# Side-chain substitutions in a minibinder against L-carnitine dehydrogenase

The target is L-carnitine dehydrogenase from Rhodobacterales.

Target sequence: MFERDWVCTDLQTVPKEWIDYNDHMNMAYYVMVFDTGLDEILDRKLGAGQSYTEASGQGPFVVQNHVHYIGELVEGDQFYCQYLLLAGDAKRVHIAGEMHKQSDGGLVCVMEQVLINVDHATRRSTPYPQDIQERIKELVAAHAEIPRPTQLGCSIGLHRQ

Starting binder sequence: SEEEEFIKKLKEFLKKNKIIEDLKEFAEENGFYLKSEALVEIVNDYKNGKDISEVVKKHIEKR

Backbone model:
Amino acid sequence: MFERDWVCTDLQTVPKEWIDYNDHMNMAYYVMVFDTGLDEILDRKLGAGQSYTEASGQGPFVVQNHVHYIGELVEGDQFYCQYLLLAGDAKRVHIAGEMHKQSDGGLVCVMEQVLINVDHATRRSTPYPQDIQERIKELVAAHAEIPRPTQLGCSIGLHRQ
Amino acid sequence: SEEEEFIKKLKEFLKKNKIIEDLKEFAEENGFYLKSEALVEIVNDYKNGKDISEVVKKHIEKR
Repeated sequence: MFERDWVCTDLQTVPKEWIDYNDHMNMAYYVMVFDTGLDEILDRKLGAGQSYTEASGQGPFVVQNHVHYIGELVEGDQFYCQYLLLAGDAKRVHIAGEMHKQSDGGLVCVMEQVLINVDHATRRSTPYPQDIQERIKELVAAHAEIPRPTQLGCSIGLHRQ
Repeated sequence: SEEEEFIKKLKEFLKKNKIIEDLKEFAEENGFYLKSEALVEIVNDYKNGKDISEVVKKHIEKR
């Protein structure tokens, strides 16, 4: 039975190499961090990560990625990511991620993604194995009552807020 | 108390394991819940040589 809480990465530190000419963490590294942490979560919680891909020749493709940059991180800042499975079907998962600065717990970034399982030999989407489909259902159910980030579902645009 | 006994066991567990998801499982196995934010703070304090008892007591919930 899955725990009724976010699935969390370990604490990480911003290295000098991620800092751009504006003296904060480059936006691309937020995406890279989320992607790396998500692979660990898929593997650990669903059995749908790298080992699955190596054994089956199938793996996730990102088909949508929405990112809200809320706060800065600078060299030496510590942060962690946490994830919820929002929904899933036979082939797809819908995921939310949050990145938090350790020092004050402040939310610095929100990610919303849709992933689809793809057979690498055919390059076409295919259902997950039944055991993985069941784990997806269980994790979605475990996360159902956890409050969502307010940024989910927002379109890109110049909003009056 | 059950909380004090859990804190002693957690300190021993932390000597060998600082993986957040393993700490969550360890807490649940012992009848307690710690949210992700609290576990991150606990690991950070532990690495810096701080006494974690106060942070744990502040955040634990008995199941």

All structures and binding outcomes described here are predictions from modeled binder–target complexes, not measurements.

## Glu21Gln and Tyr33Asn

Introduced into the starting binder, Glu21Gln and Tyr33Asn give a predicted affinity that is severely compromised. Binder Glu21, in helix 2, rests against target Val7 and Arg44, hydrogen-bonds to the backbone of target Cys8 and forms a salt bridge with target Lys45. Binder Tyr33, in the following loop, lies against target Asp5 and hydrogen-bonds to it.

The candidate cannot be placed reliably on the target. Glutamine lacks the charge for a salt bridge, and asparagine lacks the reach of tyrosine, so either could be responsible. The starting binder remains the best design so far.

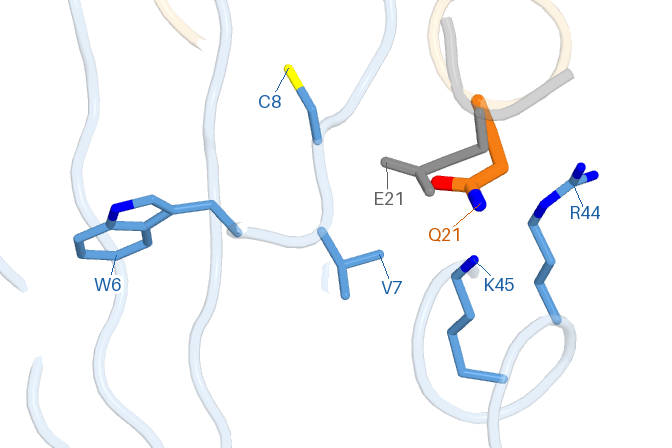
Glu21Gln is overlaid on the earlier pose near target Val7, Cys8, Arg44 and Lys45, with the old side chain gray, the new one orange and target residues blue. Dashes in these pictures mark polar contacts in a single prediction; some don't hold up in repeat predictions, and the text doesn't count them.

## Asp22Gln and Tyr33His

When introduced into this binder, Asp22Gln and Tyr33His are predicted to impair binding greatly. Binder Asp22, in helix 2, forms a salt bridge with target Arg44 that a neutral amide cannot reproduce. Histidine keeps a ring at binder position 33 but may be too short to meet target Asp5 as tyrosine does. No dependable complex emerges to distinguish these explanations, and neither substitution is kept.

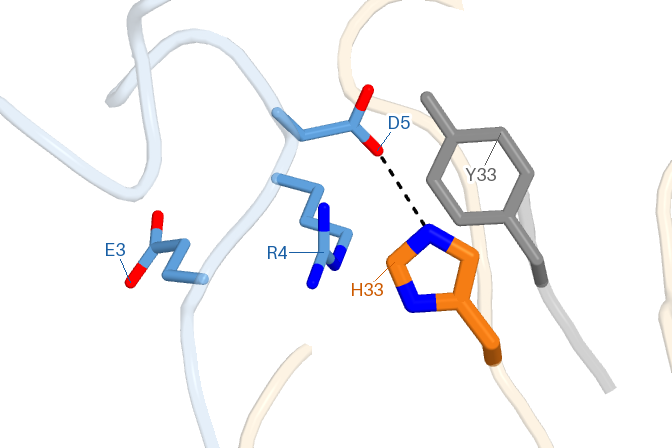
Tyr33His is shown with target Glu3, Arg4 and Asp5.

## Asn44Ala

In silico, Asn44Ala should sharply lower affinity for the target. Binder Asn44, in helix 3, sits against target Gln102, and with alanine in its place the binding mode becomes uncertain. Because the substitution is made alone, the loss can be assigned to this position. A methyl group is probably too small to replace the contact between two polar side chains. Asn44 stays.

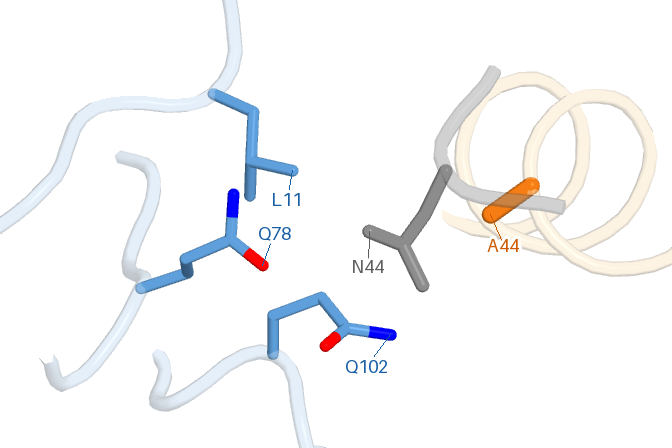
Asn44Ala is overlaid on the earlier pose beside target Leu11, Gln78 and Gln102.

## Lys18Gln and Ile19His

For the Lys18Gln and Ile19His candidate, the computed verdict is beneficial. Both positions lie in the binder loop before helix 2, where the original residues only graze target Asp10. Gln18 remains just as peripheral, but His19 settles against Asp10 and hydrogen-bonds to it.

An imidazole ring can donate a hydrogen bond to a carboxylate, which the hydrocarbon side chain of isoleucine cannot. His19 is therefore the likelier source of the gain, although it is not tested alone. Both substitutions are carried forward.

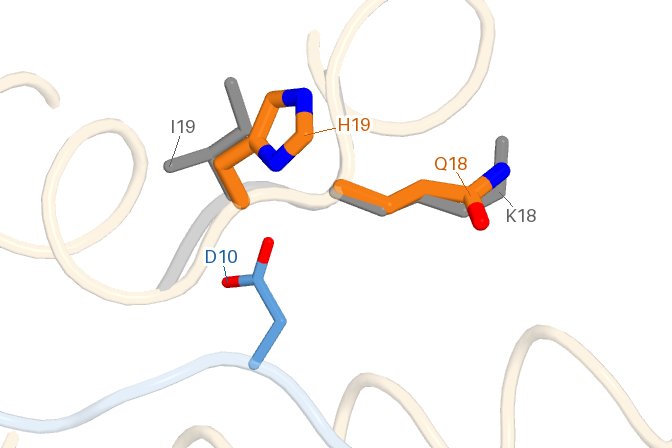
Ile19His and Lys18Gln are shown with target Asp10.

## Glu25Asp

Introduced into the best design so far, Glu25Asp gives a predicted affinity that is essentially conserved. Binder Glu25, in helix 2, forms a salt bridge with target Arg44, and aspartate maintains it despite being one methylene group shorter. The exact length of this acid appears to matter little. With no clear gain, the substitution is not adopted.

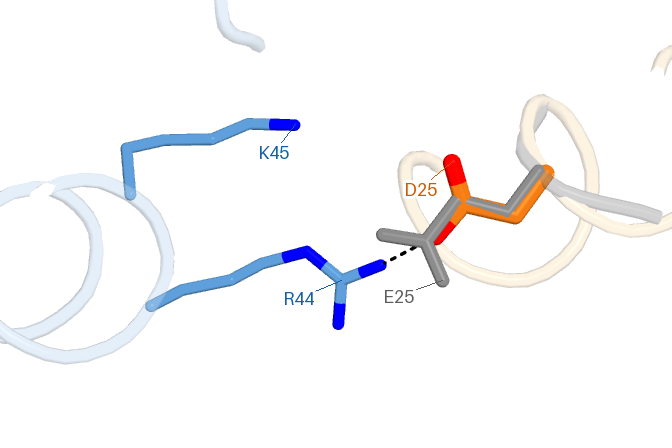
Glu25Asp is shown with target Arg44 and Lys45.

## Tyr33Phe and Ser36Val

When introduced together, Tyr33Phe and Ser36Val improve modeled binding to the target. Removing the hydroxyl at binder position 33 costs a hydrogen bond to target Asp5, but the phenyl ring lies against that residue. In helix 3, binder Ser36 touches target Cys8 and hydrogen-bonds to target Asp5 and the Trp6 backbone. Valine keeps only the backbone hydrogen bond to Asp5, while fitting against target Trp6, Cys8 and Tyr80. Binder Lys24 also loses its salt bridge with Asp5.

The candidate thus gains despite giving up polar interactions, plausibly because valine covers a largely nonpolar patch better than serine does. The separate contributions are unknown, and the pair enters the best design so far.

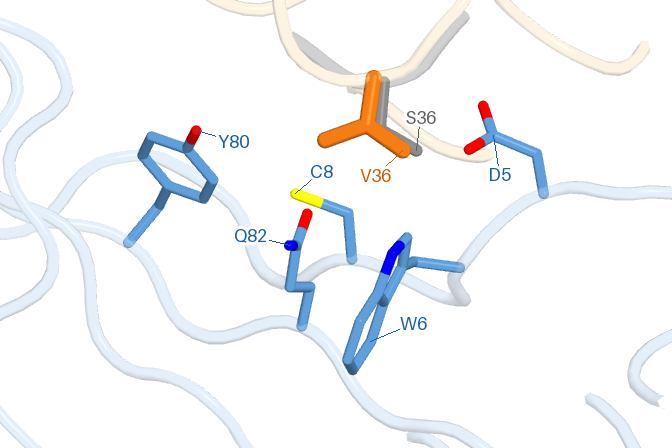
Ser36Val is shown with target Asp5, Trp6, Cys8 and Tyr80.

## Glu21Gln and Lys24Val

In silico, Glu21Gln with Lys24Val should lower affinity substantially. Glutamine again removes the charge that pairs with target Lys45. Binder Lys24, in helix 2, hydrogen-bonds to the backbone of target Trp6, whereas valine has no side-chain donor and is less favorable in a helix. The candidate has no well-defined bound position, and it is set aside. Both candidates containing Gln21 fare badly, which suggests, without proving, that the charge matters.

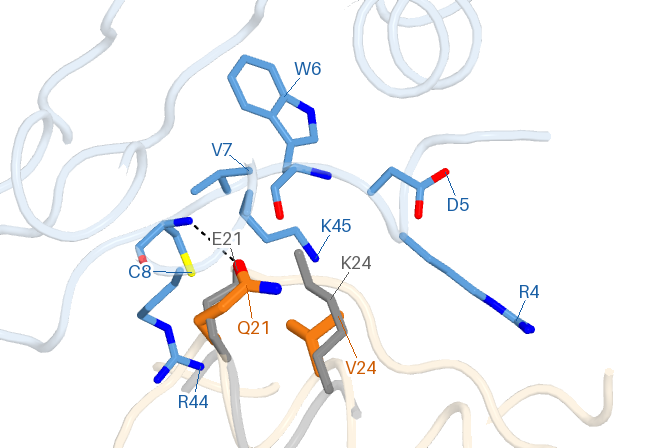
Glu21Gln and Lys24Val are shown with target Asp5, Trp6, Val7, Cys8, Arg44 and Lys45.

## Ile20Arg and Phe33Tyr

The predicted effect of Ile20Arg with Phe33Tyr is strongly detrimental. Binder Ile20, in helix 2, nestles against target Cys8 and Asp10 and makes a backbone hydrogen bond to the latter, while binder Phe33 contacts target Asp5. The new contacts cannot be modeled with confidence.

Tyrosine is accommodated at position 33 in earlier designs, albeit alongside Ser36, so suspicion falls mainly on arginine. Its long, charged side chain may not fit where the compact isoleucine sits. Neither substitution is retained.

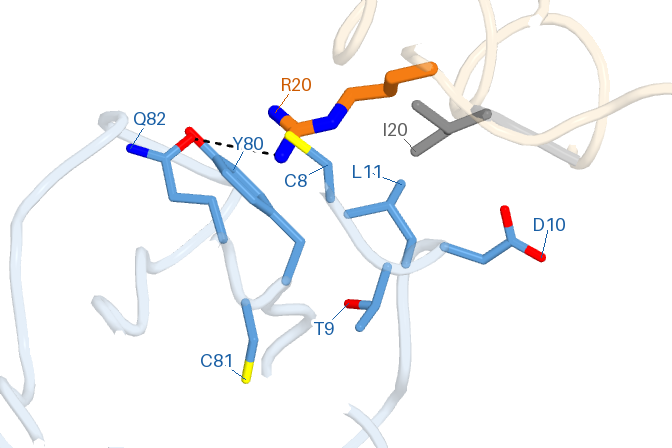
Ile20Arg is shown with target Cys8, Asp10, Leu11, Tyr80 and Gln82.

## Glu25Asp and Val40Thr

Introduced into the binder, Glu25Asp and Val40Thr leave the expected affinity badly compromised. Binder Glu25 pairs with target Arg44, and binder Val40, in helix 3, meets target Leu11 and Tyr80. The candidate yields no trustworthy arrangement of the two chains.

Since Glu25Asp alone is neutral in an earlier design, Val40Thr is the more probable cause. Threonine resembles valine in shape but replaces a methyl group with a hydroxyl, which is costly to bury against nonpolar neighbors. The best design so far is unchanged.

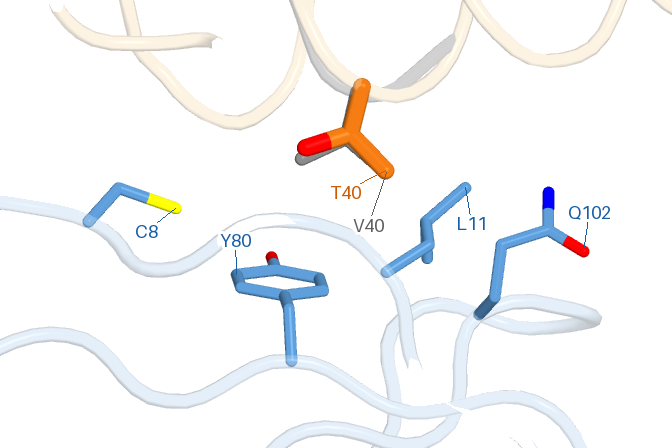
Val40Thr is overlaid on the earlier pose near target Cys8, Leu11, Tyr80 and Gln102.

## Glu28Arg

When introduced into this binder, Glu28Arg is predicted to improve binding. Binder Glu28, in helix 2, has no persistent partner on the target in the best design so far. Arginine reaches target Met1, and binder Lys24 gains a contact with target Glu3.

Charge may contribute as well as reach: in the starting complex, Glu28 lies near target Glu3, so a positive side chain may suit this region better than another acid. Arg28 is carried forward.

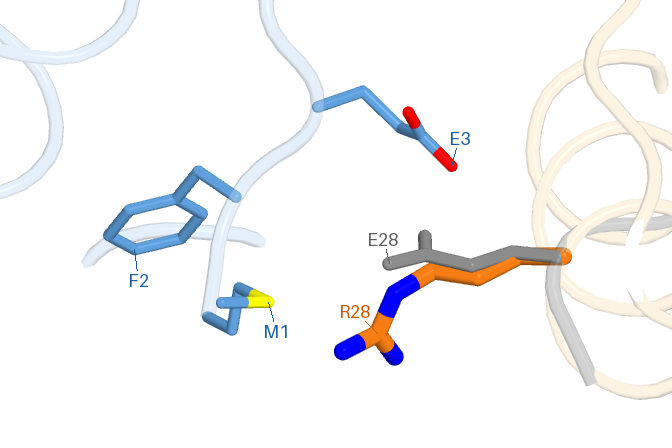
Glu28Arg is shown with target Met1, Phe2 and Glu3.

## His19Arg and Arg63Gln

In silico, His19Arg with Arg63Gln should greatly reduce affinity. Binder His19 supplies a hydrogen bond and close contact to target Asp10, and Arg63, the binder's last residue, forms a salt bridge with target Glu3. Glutamine cannot keep that bridge. Arginine at position 19 could in principle pair with Asp10, but its shape may be unsuitable. The modeled complex is too uncertain to tell, and both substitutions are dropped.

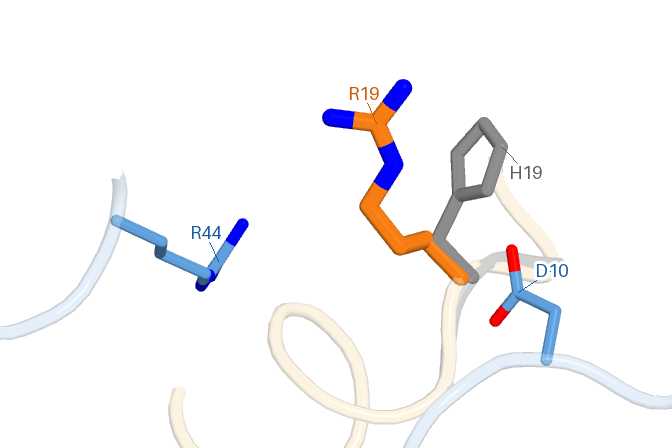
His19Arg is overlaid on the earlier pose beside target Asp10 and Arg44.

## Asp22Ala and Lys35Arg

For Asp22Ala with Lys35Arg, the computed verdict is highly detrimental. Binder Asp22 pairs with target Arg44, and binder Lys35, in the loop before helix 3, only brushes target Asp5. Neither replacement holds a lasting contact. The binder also moves on the target, and its Arg28 loses contact with target Met1.

One reading is that the Asp22 salt bridge helps position helix 2, so its removal is felt farther along the helix. A contribution from Arg35 cannot be excluded. The candidate is not adopted.

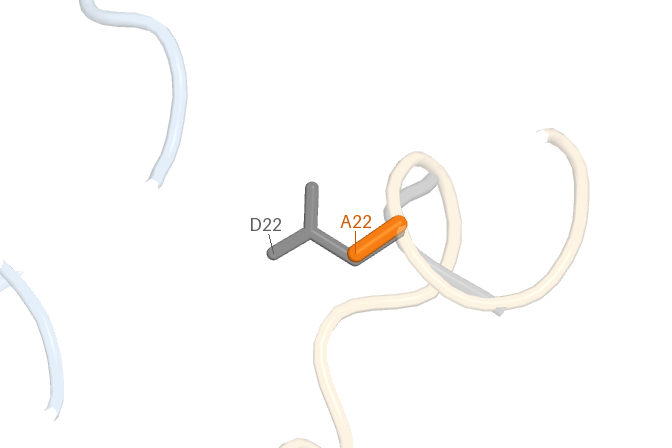
Asp22Ala is shown with the old binder overlaid on the new pose and no target residue near enough to be drawn.

## Ile20Arg and Arg63Tyr

Introduced together, Ile20Arg and Arg63Tyr give a modeled affinity that is severely compromised. The first removes the binder isoleucine that fits against target Cys8 and Asp10, and the second removes the charge that pairs with target Glu3. No reliable binding geometry is found. Arg20 has now fared poorly with two different partners, consistent with a poor fit, but the same is true of losing Arg63. Both original residues stay.

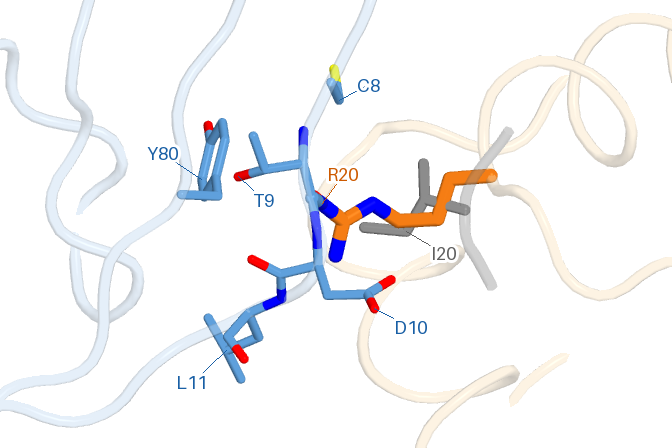
Ile20Arg is shown with target Cys8, Thr9, Asp10, Leu11 and Tyr80.

## Lys24Phe and Asn44His

When introduced into this binder, Lys24Phe and Asn44His are expected to impair binding markedly. Binder Lys24 lies along target Glu3 and hydrogen-bonds to the target Trp6 backbone, a bond that a phenyl ring cannot supply. Histidine is bulkier than binder Asn44 and may fit poorly beside target Gln102, at a position already sensitive to alanine. Without a credible bound structure, both explanations remain inferences. Neither substitution is kept.

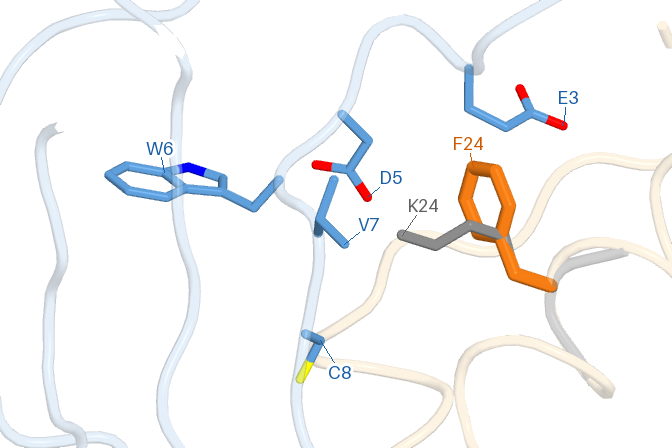
Lys24Phe is overlaid on the earlier pose near target Glu3, Asp5 and Trp6.

## His19Arg and Asp22Tyr

In silico, His19Arg with Asp22Tyr should lower affinity steeply. The binder gives up both the histidine that engages target Asp10 and the carboxylate that pairs with target Arg44, and its placement becomes unclear. Glutamine, alanine and tyrosine at position 22 differ widely in size, yet all appear in much poorer candidates. Lost charge is a plausible common cause, though each comes with a second substitution. The best design so far stands.

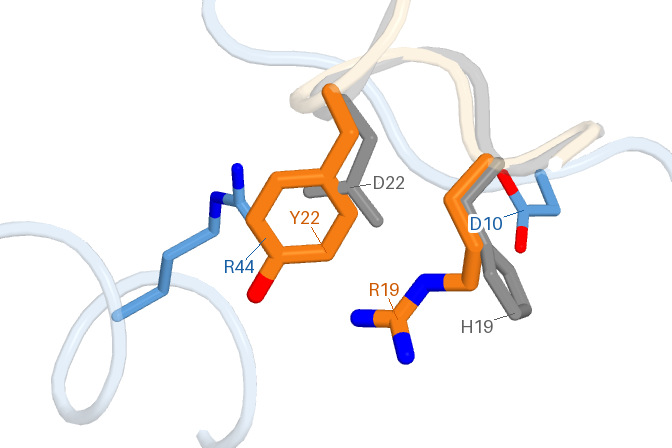
His19Arg and Asp22Tyr are overlaid on the earlier pose beside target Asp10 and Arg44.

## Glu21Arg and Arg28Lys

The predicted effect of Glu21Arg with Arg28Lys is strongly detrimental. Reversing the charge at binder position 21 would put a cation beside target Arg44 and Lys45, turning attraction into repulsion. Lysine at binder position 28 keeps its positive charge but may not reproduce the contact with target Met1. The reversal seems the likelier cause, although the candidate gives no settled complex to inspect. It is not carried forward.

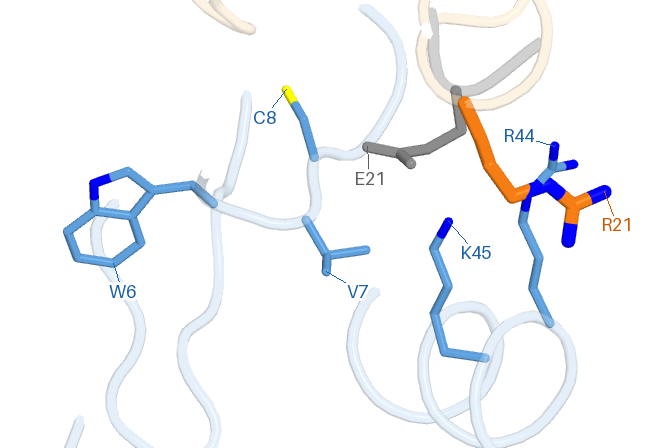
Glu21Arg is overlaid on the earlier pose near target Val7, Cys8, Arg44 and Lys45.

## Lys18Gln, Ile19His, Glu28Arg, Tyr33Phe and Ser36Val combined

The best design overall carries these five substitutions. It is predicted to bind far better than the starting binder, and its interface is modeled with confidence.

Final binder sequence: SEEEEFIKKLKEFLKKNQHIEDLKEFARENGFFLKVEALVEIVNDYKNGKDISEVVKKHIEKR

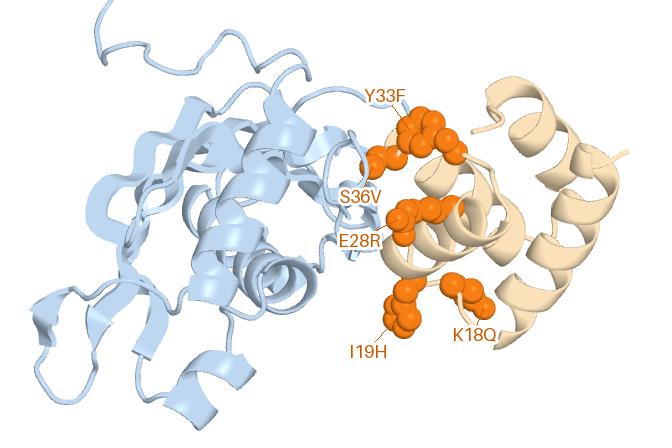
The final complex is shown with the target pale blue, the binder pale orange and the side chains that differ from the start as orange spheres.

## What this target wants from a binder

The predictions favor compact nonpolar side chains against the target surface around Trp6, Cys8, Leu11 and Tyr80, supplied by binder Ile20, Val36 and Val40. They also favor acids at binder positions 21 and 22, facing target Arg44 and Lys45, while position 25 appears to accept either acid. Near target Met1 and Glu3, the preference is for long, positive side chains, as in binder Lys24, Arg28 and Arg63, with Lys24 also hydrogen-bonding to the target Trp6 backbone. The interface is completed by binder His19 as a hydrogen-bonding ring at target Asp10, binder Phe33 as an aromatic ring at target Asp5, and binder Asn44 as a small amide at target Gln102.

The same predictions argue against neutralizing or reversing the acids at binder positions 21 and 22, placing arginine at 19 or 20, removing the positive charge at 24 or 63, putting a smaller polar residue at 33, adding a hydroxyl at 40, or replacing Asn44 with alanine or histidine. Only Glu25Asp, Glu28Arg and Asn44Ala are examined alone, so the other preferences rest on paired substitutions and modeled contacts.